Q: What is the target?

A: It is a putative bacterial toxin of the PIN family, part of a toxin-antitoxin system; the sequence may cover just one domain.

Target: MRTLVLDTNVLVSGILSEHGPPGWIVDLVMARELATAYDSRIIAEYRDVLARTELKLSPERVNRVLFAIQDAGVLVTPLPWPVALPDADDEPFLASAKAAGAPLVTGNLRHYPTASRCGVTVLSPRQFLETLRDRPGGQRGPGAGDMR

Q: The binder is a nanobody, numbered sequentially along its chain, starting from: QVQLVESGGGLVQPGGSLRLSCAASGSIFRVIRMGWYRQAPGKQRELVAHITSDGNTDYADSVKGRFTISRDNAKNTVYLQMNSLKPEDTAVYYCNERSYLVGLDGSGIIEFFDSWGQGTQVTVSS

The two are predicted to dock like this:
């Protein structure tokens, strides 16, 4: 089972809109097909943001989402991040991704400048879904000519 | 693509019950979520209920306490039990499935699918 760290913007986008890559990622998390890595700061941020009235999410639904994340997820205790970020509130996501040896998935790659990533793979939702896909030509197992 | 087939629609009096069913995709697909949507004349399609492969459910506020979504994994079928039906529940009900096709070695994903049925009419009329 693949592990990832979810930036809050991906979680929110996936809950509010089913159609795109964030929606698919959230569906896979809710179905226990993906494991999330997080620390206590990340869970607190998820709860704070999902509870905002403009999102119109019931407390029951918010609790179900957070339970699913934690039930299948991996709690980590990351080390302090050695490099300043444009927004210090983004540190927990990079630090947790490093601690878990997992990619960080974000809708806003510019929040994580390449120089600040310290070896963490940072991906868009679409890029992450592509890493899950089997590559037909590379494995020498394709079907009858339509994918070879 | 998988063709979903709904059944169980019909005409019922207010306060009555109906049970909708929908067969899920075959064994080569990993089904991650199934659900029911409805569309009344002149309105946009709206969510009624979802169920994930591990049994987590979610409901529209308008149906909570009256409708129950469930899944029979042995029959690979999802159900929507609709109780205490009201005229405002009148709509075409669509089954939806979100799934993926597993790679040849069983470890990767070949493709993602968002599949819909043809719809079944539910009419609540006195």
């Amino acid at each position: 089972m693949r592990t990832l760290v979810l930036d809050t913007n991906v979680l929110v986008s996936g809950i509010l809109s089913e159609h795109g890559p964030p929606g698919w990622i959230v569906d896979l998390v809710m179905a226990r097909e993906l494991a999330t890595a997080y620390d206590s700061r990340i869970i607190a941020e998820y709860r704070d943001v999902l509870a905002r009235t403009e999102l119109k999410l019931s407390p029951e639904r918010v609790n179900r989402v957070l339970f699913a994340i934690q039930d299948a997820g991996v709690l980590v205790t990351p080390l302090p991040w050695p490099v300043a970020l444009p927004d210090a509130d983004d540190e927990p996501f990079l630090a947790s991704a490093k601690a878990a040896g997992a990619p960080l998935v974000t809708g806003n790659l510019r929040h994580y400048p390449t120089a600040s990533r310290c070896g963490v793979t940072v991906l868009s939702p679409r890029q992450f879904l592509e890493t899950l896909r089997d590559r037909p030509g590379g494995q020498r197992g394709p079907g009858a000519g339509d994918m070879r | 693509q998988v063709q979903l087939v709904e059944s169980g629609g019909g005409l019922v009096q207010p306060g009555g019950s109906l049970r909708l069913s929908c067969a899920a995709s075959g064994s080569i697909f990993r089904v991650i979520r199934m659900g029911w949507y409805r569309q009344a004349p002149g309105k946009q399609r709206e969510l009624v209920a979802h169920i994930t492969s591990d049994g987590n459910t979610d409901y529209a506020d308008s149906v909570k306490g009256r409708f129950t979504i469930s899944r029979d994994n042995a029959k690979n079928t999802v159900y929507l039990q609709m109780n205490s039906l009201k005229p405002e529940d009148t709509a075409v009900y669509y089954c939806n499935e979100r799934s993926y096709l597993v790679g040849l070695d069983g470890s990767g994903i070949i493709e993602f699918f968002d599949s819909w049925g043809q719809g079944t009419q539910v009419t609540v009329s006195s």

Which site does it face?

A: A largely helical surface, where the target's hydrophobic W24, L28, L129 and L132 lie among acidic E18, D27 and E33 and basic R61, R64 and R133. All structures and outcomes here come from computation, with nothing measured experimentally.

Q: What does L104I do in CDR3?

A: The mutant ranks about level with the starting design, which remains the incumbent. Neither side chain keeps a lasting contact with the target, so the rearranged branching probably matters little.

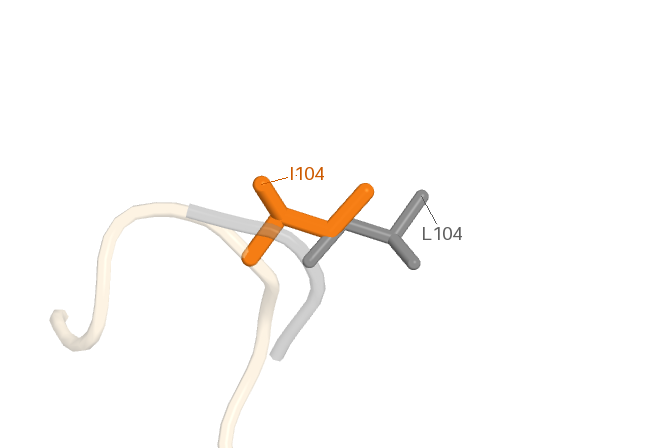
L104I, with the old binder overlaid on the new pose and no target residue near enough to draw; close-ups show old side chains gray, new ones orange and target residues blue. Here and below, any dashes link polar atoms that lie close in one sampled model; a bond that most other predictions lack is treated as absent in the text.

Q: What about I32L+N56Y, in CDR1 and CDR2?

A: It ranks higher and becomes the incumbent. L32 keeps the target's W24, D27 and L28 but leaves A31. Where asparagine only grazed the target, Y56 lies against its R61 and R64, plausibly because a flat ring suits arginine side chains. The binder also repositions, and its D54 pairs with target R64. Either replacement could contribute.

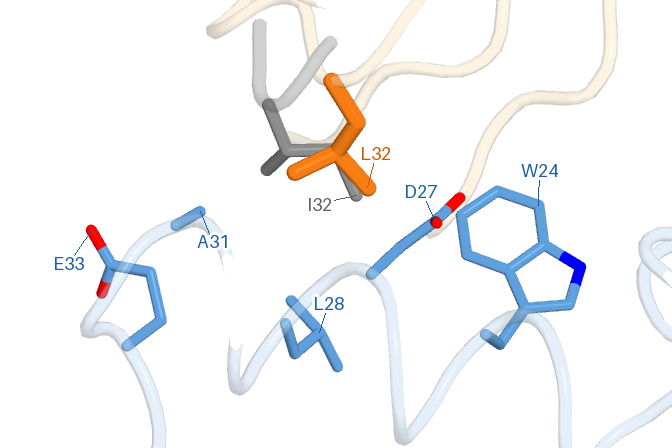
I32L beside target W24, D27, L28, A31 and E33.

Q: How does Y56K+I110D fare?

A: Far lower, with no reliable binding mode predicted. Lysine would put a positive charge beside the target's R61 and R64, while aspartate replaces a CDR3 side chain that only brushed target R133. Repulsion is a reasonable suspect, but the replacements cannot be separated.

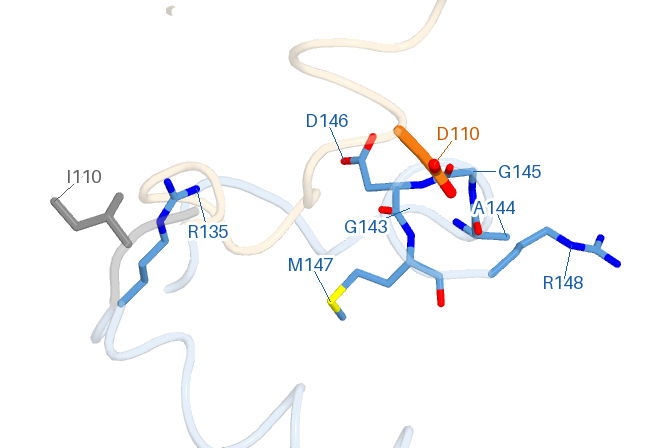
I110D overlaid on the earlier pose, near target R135 and G143 to R148.

Q: And D54T+R98I?

A: This mutant ranks much lower and has no dependable pose. D54 had a salt bridge to target R64. R98, in CDR3, had one to target D27, while hydrogen-bonding to the backbone of E18 and resting against W24. Neutral replacements can supply neither charge pair, which may explain the drop.

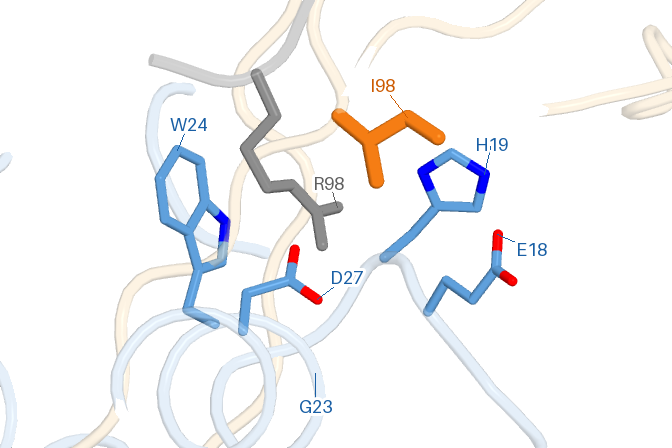
R98I overlaid on the earlier pose, with target E18, H19, G23, W24 and D27.

Q: What happens with R33P+D58E?

A: The ranking falls sharply, and the binder cannot be placed with confidence. Its R33, in CDR1, bridged the target's acidic E18 and D27; proline removes that charge and constrains the backbone. Its D58, in CDR2, paired with target R61 but also sat near E18, so a longer acid might worsen that repulsion.

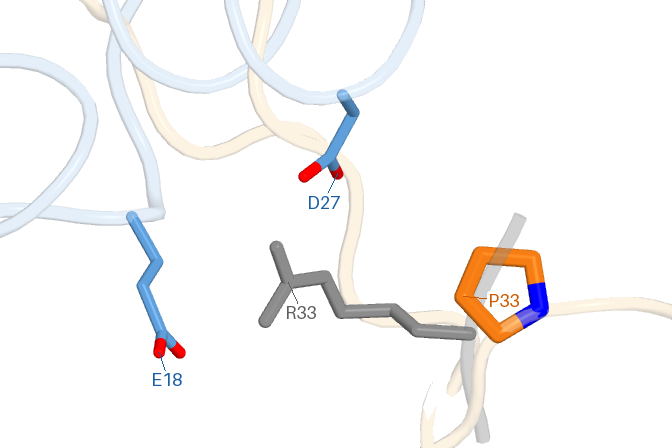
R33P overlaid on the earlier pose, with target E18 and D27.

Q: How about I109G+I110L in CDR3?

A: That ranks higher and takes over as the incumbent. I109 touched target L28 and made a backbone hydrogen bond with D134, whereas glycine only skims the surface. L110 now nestles against target L132 and bonds to it backbone to backbone, although binder E111 loses its salt bridge to R133. Glycine's flexibility may let the leucine settle, but neither is tested alone.

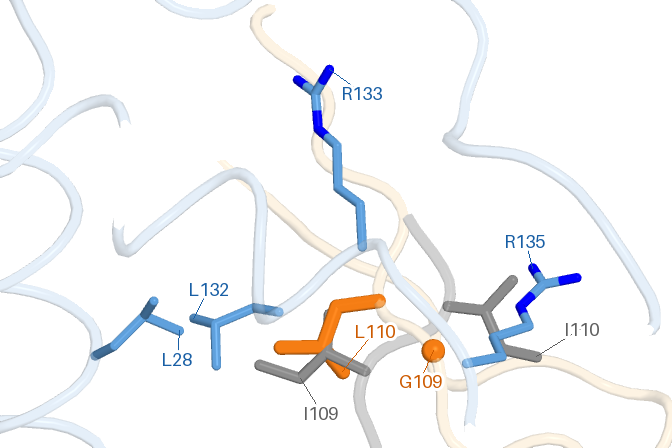
I109G+I110L beside target L28, L132, R133 and R135.

Q: What comes of F112R+F113W, in the same loop?

A: A far lower rank, without a trustworthy pose. F112 covered the target's W24, L28, L129, L132 and R133, while F113 hardly reached W24. A charge in that mostly hydrophobic patch seems the likelier problem, though tryptophan's bulk could add to it.

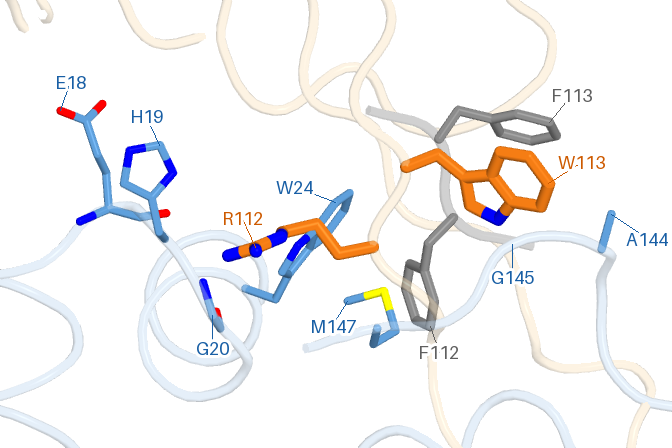
F112R+F113W overlaid on the earlier pose, near target E18, H19, W24 and M147.

Q: And D54T+D105N?

A: It ranks well below the incumbent. Threonine gives up D54's salt bridge and backbone hydrogen bond to target R64, meeting M30, A31 and R32 instead. The binder moves, its L32 leaving target W24 and its Y56 leaving R61. In CDR3, position 105 loses only a faint contact with target R135, so suspicion falls mainly on position 54.

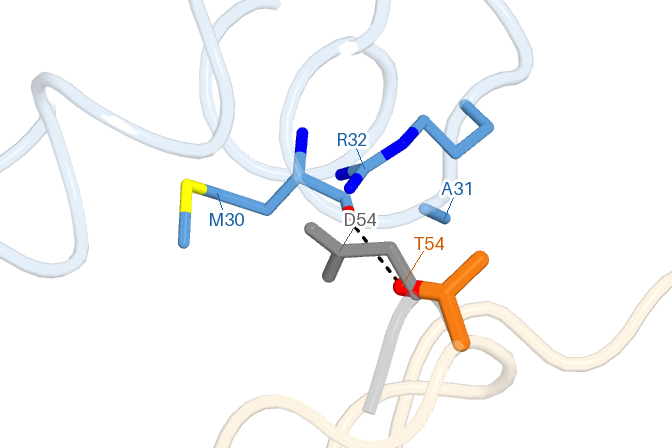
D54T, with the old binder overlaid on the new pose, near target M30, A31 and R32.

Q: What does Y56I do?

A: This one ranks lower. Isoleucine still meets the target's R61 and R64 and adds M30, but binder D54 loses its salt bridge to R64. The ring apparently supports this arrangement better than a branched aliphatic side chain does.

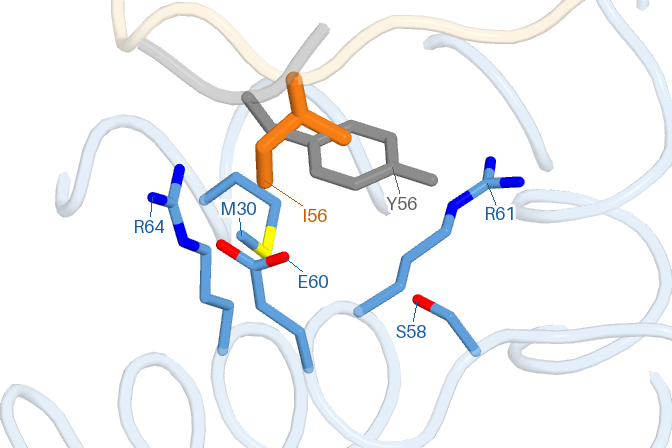
Y56I among target M30, S58, E60, R61 and R64.

Q: How does D54Q compare?

A: It also ranks lower. Glutamine hydrogen-bonds to the backbone of target A31 instead of engaging R64. The binder is displaced, again drawing L32 off target W24 and Y56 off R61. This single replacement suggests that the short, charged aspartate helps hold the binder in position.

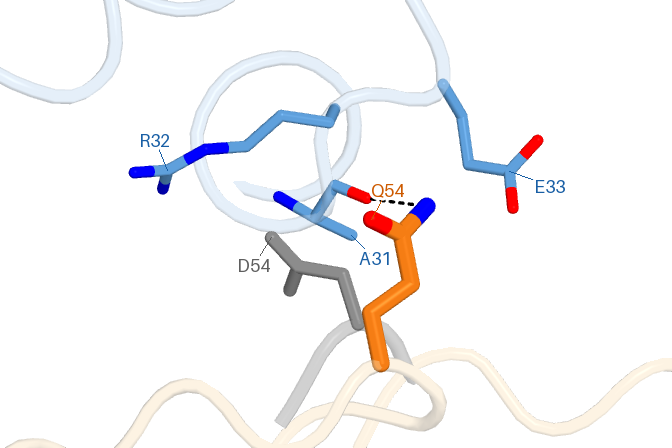
D54Q, with the old binder overlaid on the new pose, near target A31, R32 and E33.

Q: What about L32I+Y56N?

A: Restoring these starting residues drops the ranking steeply. I32 lacks leucine's contact with target L28, N56 keeps R64 but loses R61, and binder D54 lets go of R64 as the pose changes. That supports the leucine and tyrosine as a pair, without dividing the credit.

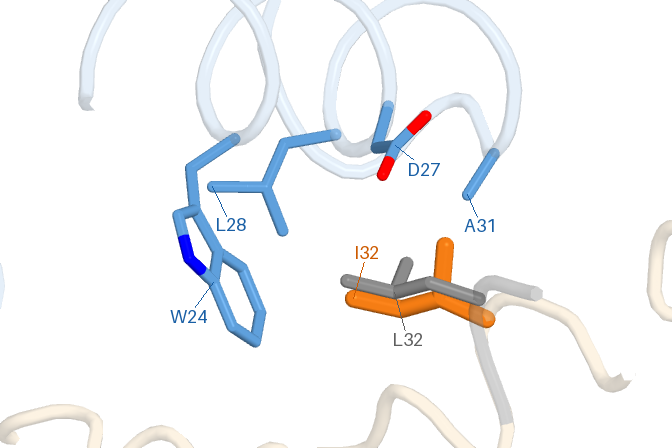
L32I beside target W24, D27, L28 and A31.

Q: And R30K in CDR1?

A: The ranking is essentially unchanged, and the incumbent stays. Arginine's salt bridge to target E33 disappears and lysine finds no lasting partner, so that bridge appears dispensable.

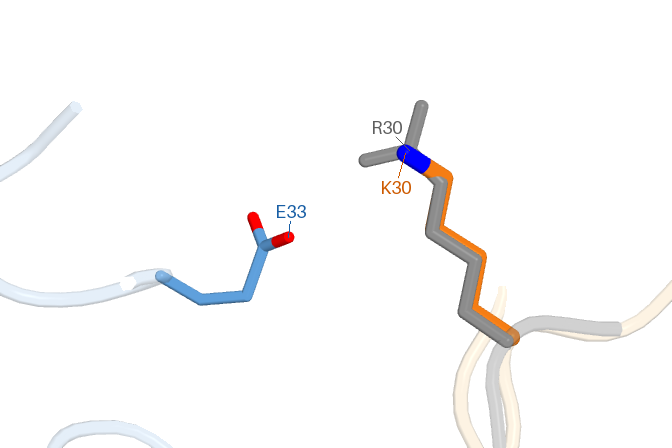
R30K near target E33.

Q: How does Y100D+F113Y fare in CDR3?

A: It ranks far lower, leaving the binding mode uncertain. Y100 rested against the target's L28 and E33 and hydrogen-bonded to the latter. Aspartate would remove the ring and set one acid beside another. That looks more damaging than adding a hydroxyl to the peripheral F113, though neither is isolated.

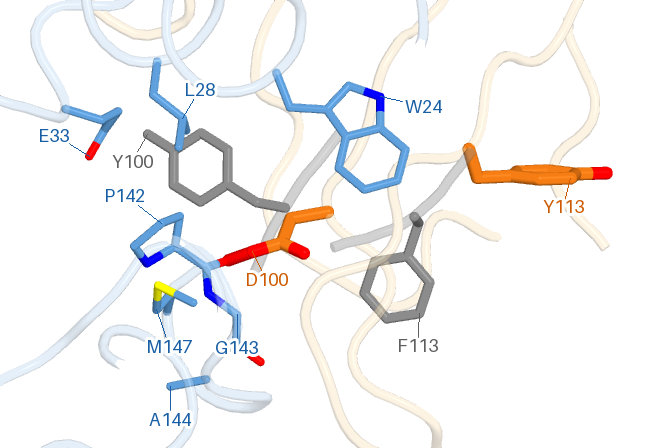
Y100D+F113Y overlaid on the earlier pose, near target W24, L28, E33 and M147.

Q: What happens with L110W+F112V?

A: The mutant lands much lower, and no credible pose emerges. Tryptophan may be too large for leucine's place against target L132, and valine too small to span the patch from W24 to L129. Hydrophobicity alone seems insufficient.

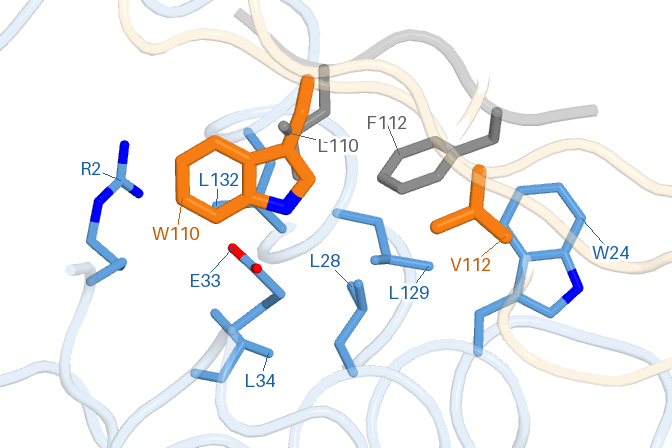
L110W+F112V overlaid on the earlier pose, near target W24, L28, L129 and L132.

Q: What of L32G+F112L?

A: It ranks far lower, with no well-defined complex. Both original side chains touched the target's W24 and L28. Glycine removes one and leucine shrinks the other, presumably leaving that surface poorly covered.

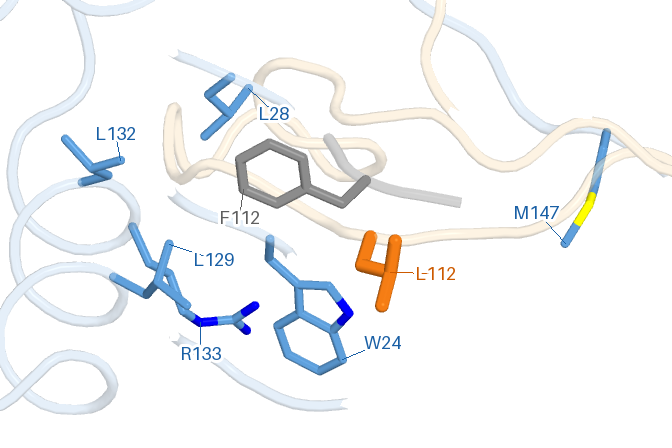
F112L overlaid on the earlier pose, with target W24, L28, L129, L132 and R133.

Q: And F29L+G103S, in CDR1 and CDR3?

A: The pair ranks higher and is the new incumbent. Neither position holds a persistent target contact before or after, so the contacts do not explain the gain.

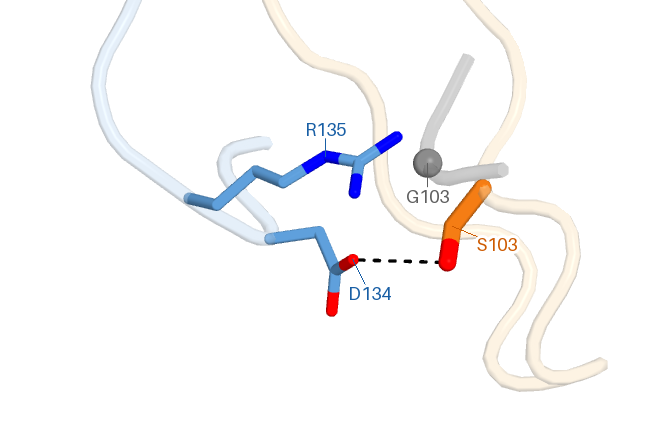
G103S near target D134 and R135.

Q: What does S53P do in CDR2?

A: It ranks higher and is carried forward. Serine only grazed target A31, whereas proline sits against D27, M30 and A31. Binder D54 adds a salt bridge to target R61, and Y56 a hydrogen bond to target S58. Proline probably both fills space and steadies the loop.

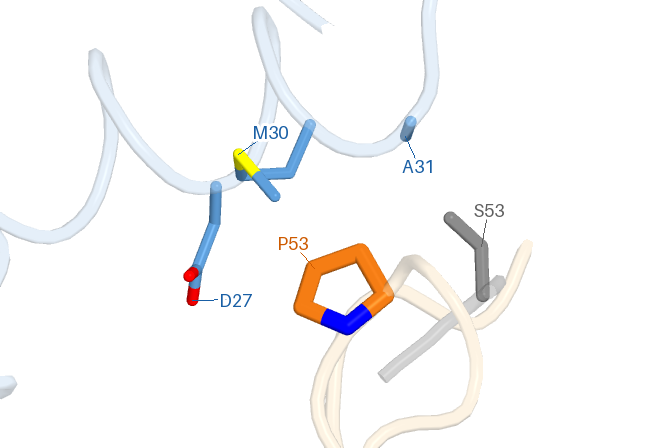
S53P beside target D27, M30 and A31.

Q: Which design is best overall?

A: The one carrying F29L+I32L+S53P+N56Y+G103S+I109G+I110L. It ranks far higher than the start and has a confidently predicted interface, though whether it really binds is unknown.

Sequence: QVQLVESGGGLVQPGGSLRLSCAASGSILRVLRMGWYRQAPGKQRELVAHITPDGYTDYADSVKGRFTISRDNAKNTVYLQMNSLKPEDTAVYYCNERSYLVSLDGSGGLEFFDSWGQGTQVTVSS

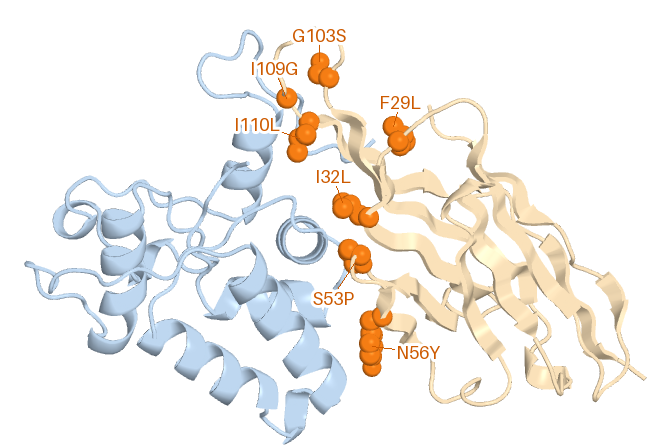
The final complex, with the target pale blue, the binder pale orange and side chains that differ from the start as orange spheres.

Q: What does this target want from a binder?

A: The predictions favor well-fitted hydrophobic side chains over the target's W24, L28, L129 and L132, supplied by binder L32, L110 and F112, with Y100 reaching target L28 and E33. In CDR2 they favor compact P53 against target M30 and A31, acidic D54 pairing with R61 and R64, and aromatic Y56 alongside those arginines. Binder R33 and R98 suit the region around target E18 and D27, although they are only ever replaced together with another residue.

The predictions disfavor neutralizing binder position 54 or removing the ring at 56. On the evidence of paired replacements, they also argue against charges at 56, 100, 110 or 112, shrinking 32 or 112, and enlarging 110. Binder positions 30 and 104 appear to tolerate conservative changes.